# A nanobody against the polar edge of a MarR family regulator

A protein surface that mixes acidic side chains, exposed backbone and small greasy patches poses a problem of balance. Its polar groups are already content in water, so a binder must replace each displaced water with a well-placed partner while fitting closely over the hydrocarbon between them. The target here, a MarR family DNA-binding transcriptional regulator from Actinomycetes, offered such a surface.

Target sequence: MPGYVIRRLQQAYSSAWLRYVGPDLTGPQFAVMLAIRLHPGVEQGSLAKAAALDRSTMAGVVKRLETRELILRVQPPEDGRKRLLYLTDTGIDLLAEVDLKARQLDDLLRESLDPVASRQHLNERADVWESLTAE

Starting nanobody: EVQLVESGGGLVQAGGSLRLSCAASGFTTSKYKVYWYRQAPGKEREWVAAITSSGRAAYADSVKGRFTISRDNSKNTVYLQMNSLKPEDTAVYYCNVQITIGGDGYEQYWGQGTQVTVSS

Here is the predicted structure of the unmutated complex.
Amino acid sequence: MPGYVIRRLQQAYSSAWLRYVGPDLTGPQFAVMLAIRLHPGVEQGSLAKAAALDRSTMAGVVKRLETRELILRVQPPEDGRKRLLYLTDTGIDLLAEVDLKARQLDDLLRESLDPVASRQHLNERADVWESLTAE
Amino acid sequence: EVQLVESGGGLVQAGGSLRLSCAASGFTTSKYKVYWYRQAPGKEREWVAAITSSGRAAYADSVKGRFTISRDNSKNTVYLQMNSLKPEDTAVYYCNVQITIGGDGYEQYWGQGTQVTVSS
């Protein structure tokens, strides 16, 4: 059952994350901050796709990160409805610390697999499944 | 009444430094995010830097590493230290705060601006 295996892998990854990376950022928080680092000043809705999060999860993560002052929202003067996201100086430092640990965990997990082939397989399955609900 | 007053602008040669001040009255800067924007002749106003209520800072890419935002709570004043100035930094500099007032509404407050001119 693919659903069971996906859930089992997710639970195992979350446990490894807490053990080897730690509690300073959750996986979704790390993904959002990394997306902001790669695309500073991008609107929140556009970043949700880059972080592989749905809209409501993205909103909750952004609120938590902003409350922790790890990110900051800027409204462009021409459109006050837009929320552009930037990392704060503290957010940059924390992301760098967590990223080092996340890369070490990723290296450990990939030693038994071909990382390019495995990533490609997972992305292909995601593309197929996303097409089932595409409109 | 909420007021923001910028000062510290002037004429400086490229490579020089200036420190801008944003003196606030009618609110406490340590409770809100305070932003610096600038507007060069013929261009739209653009964001430069911001400081959060707890003192965290963020910067636009064009000024990162050269500008530093800070706050002195005893003077209720936010500063923008500008180093390694370039002619491209020539602009009117504005400070800005957004204060939430009841419900989903907020009000933006802007200072009148201070001119910075960087000569080559």

All structures and binding effects described here came from computer models and were not measured. Residues are numbered sequentially along each chain, without an antibody numbering scheme.

The site centred on the target's strand residues L72, R73 and V74, with the acids E66, E69 and D89 nearby. The nanobody's first binding loop, CDR1, met E66 and the strand, CDR2 reached E69 and residues 88 to 90, and CDR3 touched Q75. Its framework residues Y37 and W47 lay against the target's P77 and V74, respectively. Each round tested binder swaps against the working design, the best one so far.

## Round 1: K to R at position 33, A to Y at position 50

Predicted affinity was far lower, and the model found no reliable binding pose. In CDR1, K33 had formed a salt bridge with the target's E66, and both it and A50 of CDR2 had rested against the target's L72. Arginine keeps the charge but has a broader tip, and tyrosine is much larger than alanine, so crowding around L72 was a plausible cause. Both swaps were dropped.

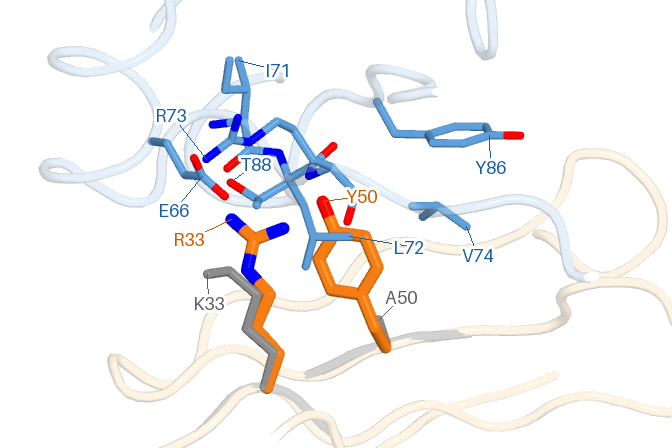
K to R at 33 and A to Y at 50, overlaid on the earlier pose near target E66, L72 and V74, with old side chains gray, new ones orange and target residues blue. The close-ups each come from a single predicted structure, whose polar contacts are dashed; only those that persist from model to model count as bonds in the text.

## Round 2: Y to E at position 35, Y to P at position 106

This pair reduced predicted binding. Y35 in CDR1 had hydrogen-bonded to the target's R73 backbone and covered V74, whereas the shorter, charged glutamate only grazed V74. Proline in CDR3 lost the bond that Y106 had made to the target's Q75. The binder's K33 also traded its salt bridge for a bond to the R73 backbone, and small gains elsewhere apparently did not compensate. The starting design stayed.

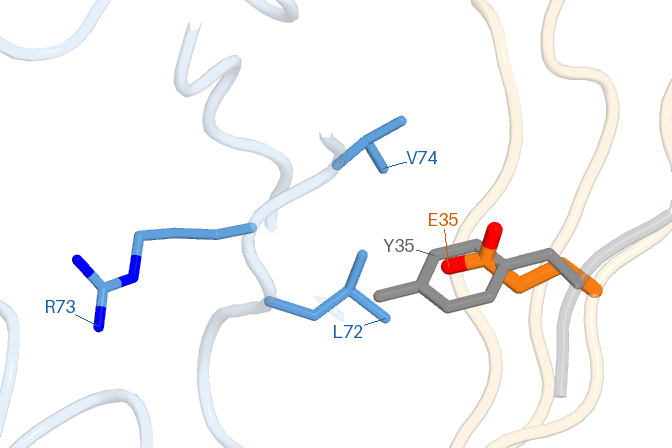
Y to E at 35 beside target L72, R73 and V74.

## Round 3: T to S at position 52, Y to H at position 59

Predicted binding fell sharply, leaving no convincing pose. T52 in CDR2 had both hydrogen-bonded to the target's E69 and nestled against it, while Y59 had only brushed the target's Y86. Serine keeps the hydroxyl but lacks threonine's methyl, which may have helped position it. The contacts alone did not explain so large a loss, and neither swap was kept.

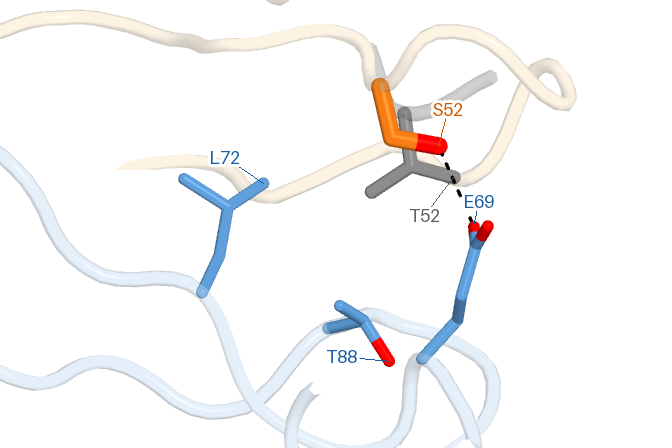
T to S at 52 near target E69, L72 and T88.

## Round 4: A to N at position 50, S to H at position 53, G to E at position 55

These CDR2 swaps made predicted affinity much lower, with no dependable pose. Asparagine put a polar amide where A50 had met the target's greasy L72. Histidine replaced a hydroxyl bonded to the target's E69, and glutamate added negative charge near that acid, at a position that had made no lasting contact. Any of these could have contributed, and all were discarded.

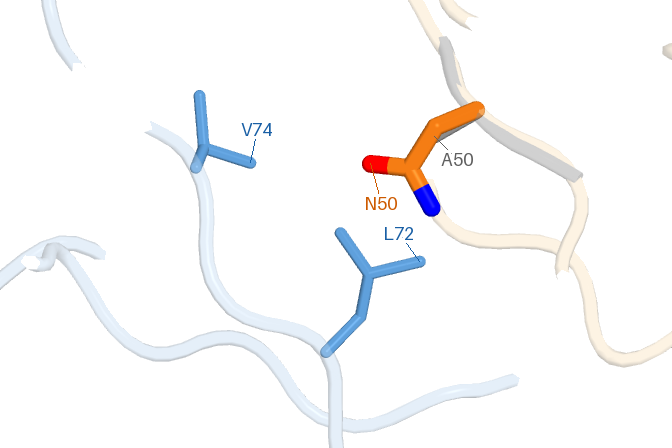
A to N at 50, overlaid on the earlier pose beside target L72 and V74.

## Round 5: S to F at position 54, A to V at position 57, Q to L at position 98

The result was a large drop in predicted binding and no trustworthy pose. In CDR2, S54 had bonded to the target's E69 through both side chain and backbone, and the A57 backbone had paired with the target's D89. Q98 in CDR3 had bonded to the target's Q75. Larger, hydrophobic groups may have shielded these polar partners from water without satisfying them. The working design was unchanged.

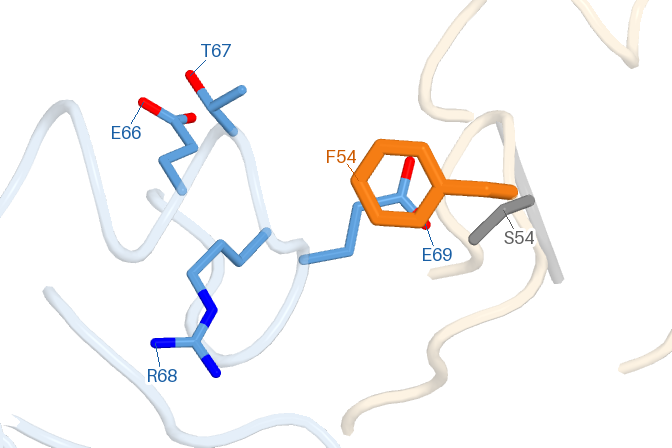
S to F at 54, overlaid on the earlier pose near target E66, R68 and E69.

## Round 6: S to P at position 53, S to G at position 54, A to G at position 57

Predicted affinity was higher with this trio. The serine hydroxyl bonds to the target's E69 disappeared, and P53 made only glancing contact. However, G54 kept the backbone bond to E69, G57 kept the backbone pairing with the target's D89, and the binder's A58 settled against the target's T88.

Proline restricts a backbone, while glycine permits turns that other residues resist. Together they may have shaped CDR2 to present its backbone more favorably, though no single swap could be credited. All three entered the working design.

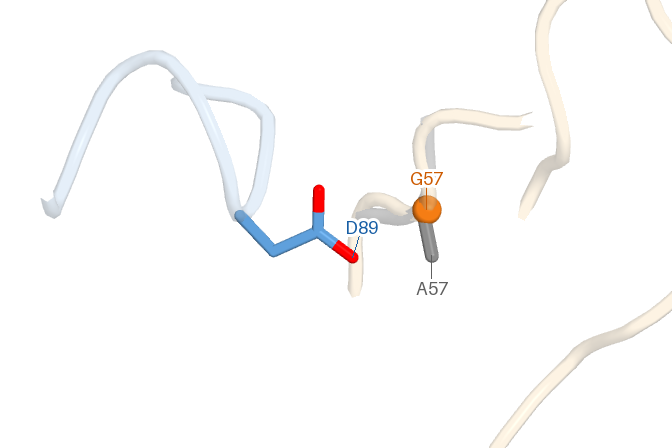
A to G at 57 beside target D89.

## Round 7: G to Y at position 55, G to S at position 57

Predicted binding was reduced. S57 retained the backbone pairing and added a side-chain hydrogen bond to the target's D89, but Y55 merely skimmed E69 and D89, and the binder's A58 lost its contact with the target's T88. The extra bond may not have repaid the loss of glycine's freedom in this turn. Both glycines stayed.

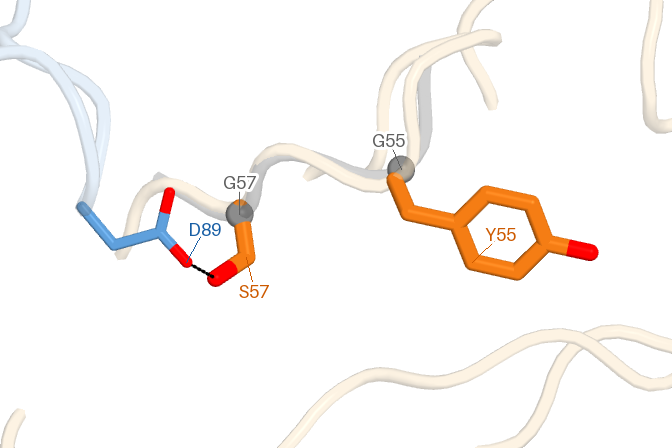
G to S at 57 and G to Y at 55 near target D89.

## Round 8: R to S at position 56, Y to F at position 106

Here predicted binding improved. R56 in CDR2 had stretched across the target's E69, T88 and T90, hydrogen-bonding to T90. The compact serine bonded to the side chains of T88 and T90 and the backbone of D89 and T90. The binder's G57 gave up part of its bonding to D89 but remained paired with it, and framework D61 came against the target's P40.

In CDR3, Y106 had already lost regular contact, and phenylalanine only brushed the target's Q75. Serine's close polar fit was therefore the likelier cause, although it was not tested alone. Both swaps were carried forward.

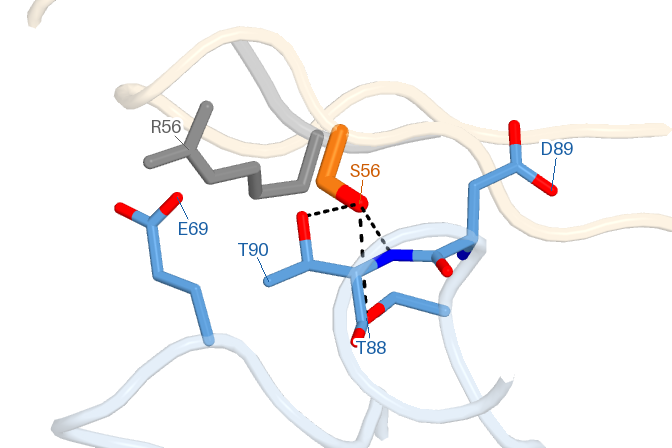
R to S at 56 among target E69, T88, D89 and T90.

## Round 9: T to P at position 28, I to V at position 99, G to D at position 105

Predicted binding was essentially unchanged. Position 28 in CDR1 and positions 99 and 105 in CDR3 made no lasting contact before or after, which probably explained their tolerance. None of the swaps was adopted.

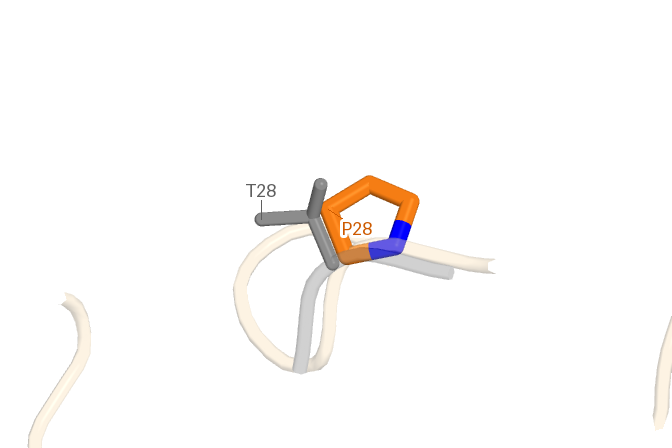
T to P at 28, with no target residue close enough to draw.

## Round 10: S to N at position 30, I to V at position 99, G to D at position 103

These swaps left predicted affinity about level. Neither the old nor the new residues, in CDR1 and CDR3, engaged the target steadily. The binder's K33 and A58 slipped off the target's L72 without evident cost, and the working design stood.

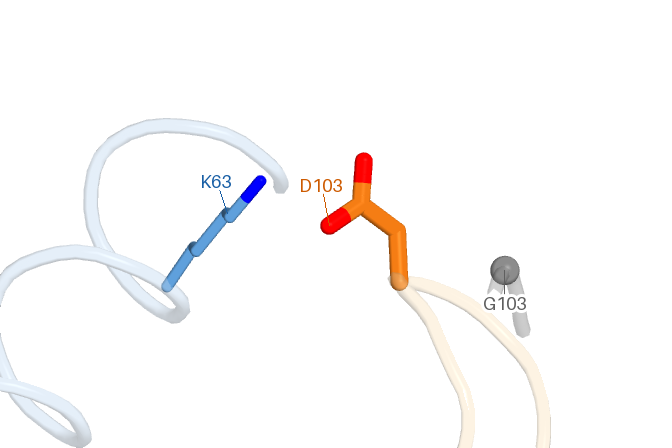
G to D at 103 near target K63, with the old binder overlaid on the new pose.

## Round 11: K to E at position 33, G to Q at position 55

Predicted affinity was lower. Reversing the charge at position 33 removed the salt bridge with the target's E66 and left only faint contact with L72 and R73. Q55, like the glycine before it, scarcely reached the target's E69, and the binder's D61 left the target's P40. The lost charge pairing was the most direct explanation, though another altered CDR2 turn may have contributed. Neither swap was retained.

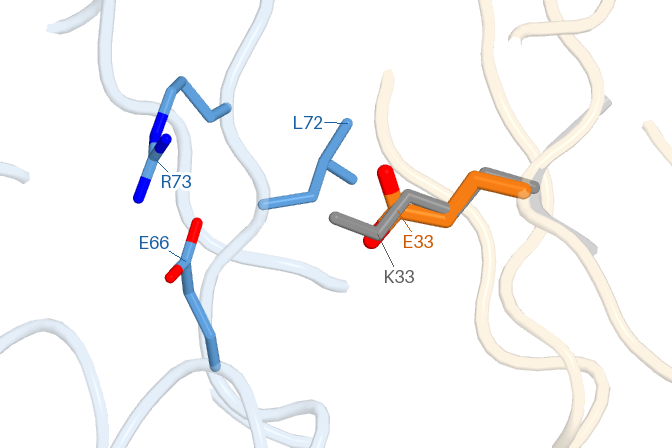
K to E at 33 near target E66, L72 and R73.

## Round 12: I to L at position 101, G to P at position 102, Q to E at position 108

No clear change in predicted binding followed. These CDR3 positions stayed out of steady contact. The binder's Q98 regained a bond to the target's Q75, and its Y35 replaced A58 against the target's L72, without net benefit. The swaps were set aside.

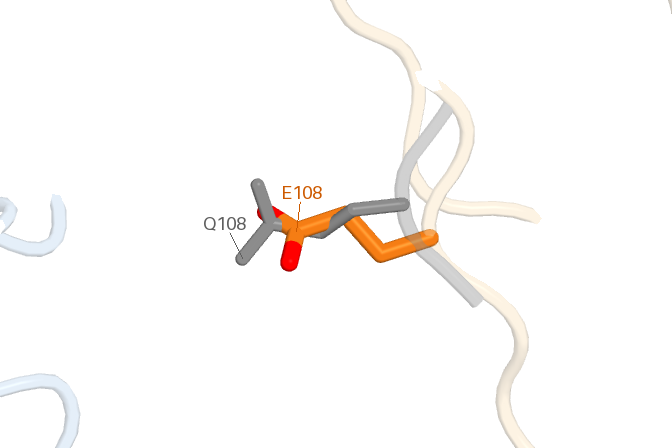
Q to E at 108, with no target residue near enough to show.

## Round 13: T to D at position 52, G to I at position 57

This combination lowered predicted affinity. Where T52 had hydrogen-bonded to the target's E69, aspartate placed one negative charge beside another. I57 kept the backbone pairing and added contact with the target's D89, so a large side chain could be accommodated there. However, the binder's S56 shifted toward E69, losing its bonds to T88 and the D89 backbone. Repulsion and a displaced loop could both have mattered, and the pair was dropped.

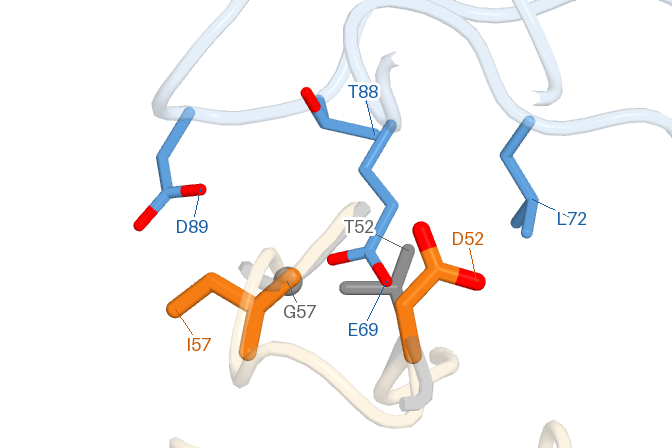
T to D at 52 and G to I at 57 near target E69, L72, T88 and D89.

## Round 14: T to P at position 100, G to P at position 102

Predicted binding held roughly steady. Neither CDR3 position had a regular partner on the target, and prolines supplied none. Stiffening this stretch offered no apparent advantage, so they were not kept.

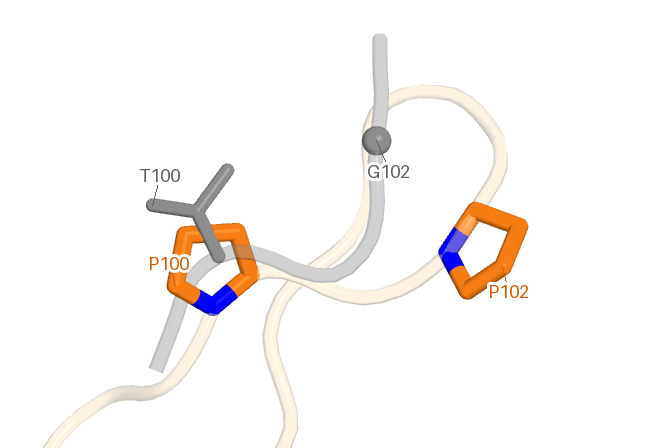
T to P at 100 and G to P at 102, with no target residue in drawing range.

## Round 15: Y to R at position 35, G to P at position 57

Predicted affinity was far lower, and no credible pose emerged. Y35 had bonded to the target's R73 backbone, and arginine replaced its ring with a flexible, charged chain beside L72 and V74. Proline has no backbone NH and restricts the chain, so it may have broken the pairing that G57 made with the target's D89. Both swaps were discarded.

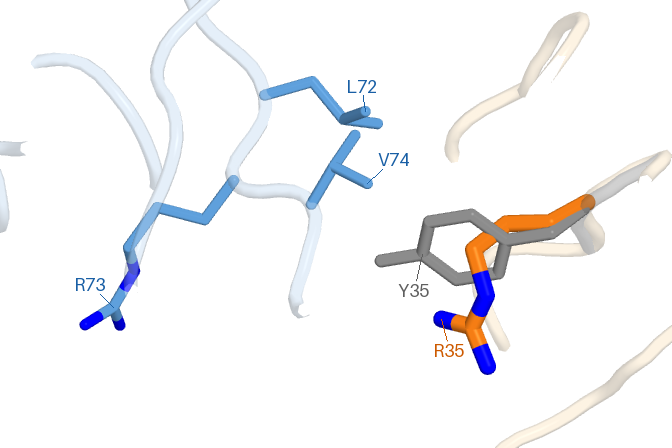
Y to R at 35, overlaid on the earlier pose beside target L72, R73 and V74.

## Round 16: T to N at position 29, G to P at position 102

The variant had about the same predicted affinity. Both positions, in CDR1 and CDR3, remained without stable contacts. The binder's T52 took over from A50 and A58 against the target's L72, and A58 also left T88, suggesting some play in this packing. The working design remained.

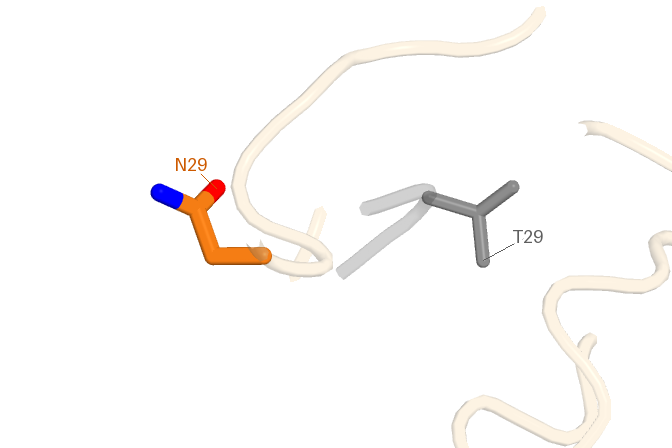
T to N at 29, with the old binder overlaid on the new pose and no target residue close enough to draw.

## Round 17: S to N at position 30, K to N at position 31

Predicted binding was little changed. Neither CDR1 position held on to the target, and K31, unlike K33, had no salt bridge to lose. Minor shifts around the target's L72 and P40 made no evident difference, and the asparagines were not adopted.

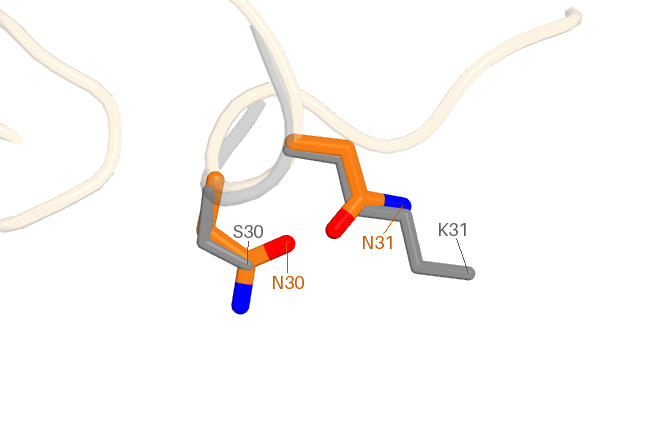
S to N at 30 and K to N at 31, with no target residue near enough to show.

## Round 18: T to N at position 29, I to V at position 99

Predicted affinity stayed much as it was. These CDR1 and CDR3 residues again lacked steady partners. The binder's T52 replaced A50 against the target's L72, and contacts with T88 and P40 loosened at no clear cost. Neither swap was carried forward.

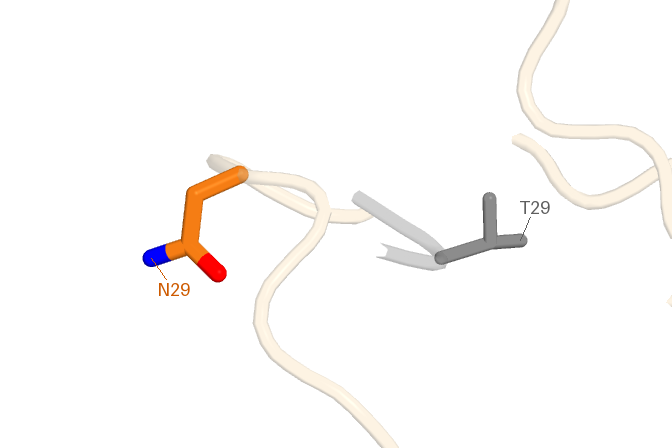
T to N at 29, with the old binder overlaid on the new pose and no target residue in drawing range.

## The resulting design

The best design was that of round 8, combining P53, G54, S56, G57 and F106. Its predicted affinity was far higher than that of the start, and its modelled interface was moderately confident.

Final sequence: EVQLVESGGGLVQAGGSLRLSCAASGFTTSKYKVYWYRQAPGKEREWVAAITPGGSGAYADSVKGRFTISRDNSKNTVYLQMNSLKPEDTAVYYCNVQITIGGDGFEQYWGQGTQVTVSS

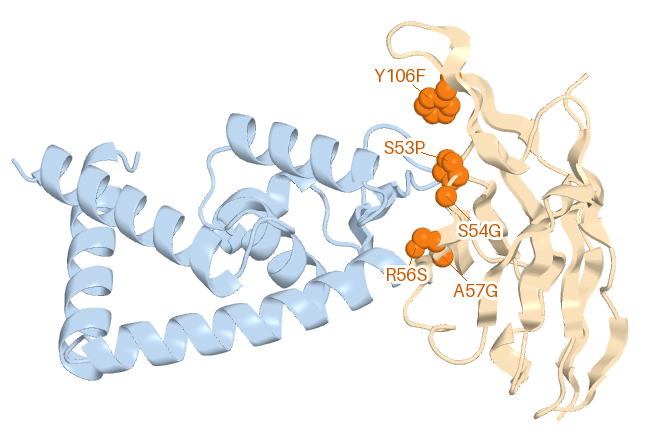
The whole final complex, with the target pale blue, the binder pale orange and side chains that differ from the start as orange spheres.

## What this target wants from a binder

The predictions favored a compact CDR2 that met the target's polar groups at close range. T52 and the G54 backbone bonded to the target's E69, a small hydroxyl at position 56 served T88 to T90, and the G57 backbone paired with D89. Proline at 53 and glycine at 55 completed the favored turn.

Along the target's strand, the predictions favored lysine at binder position 33 opposite E66, tyrosines at 35 and 37 bonding to the backbone of R73 and Q75, and small alanines at 50 and 58 against L72. W47, which was never varied, covered the target's L72, V74 and Y86.

The models argued against acids at binder positions 33 and 52, charge at 35, larger residues at 50 and 55, and proline at 57. Because swaps always came in groups, each of these warnings remained an inference. Changes at positions 28 to 31 and 99 to 105 left predicted binding about the same, so the predictions favored attention to the shape of CDR2 and to matching the acids and exposed backbone of the target.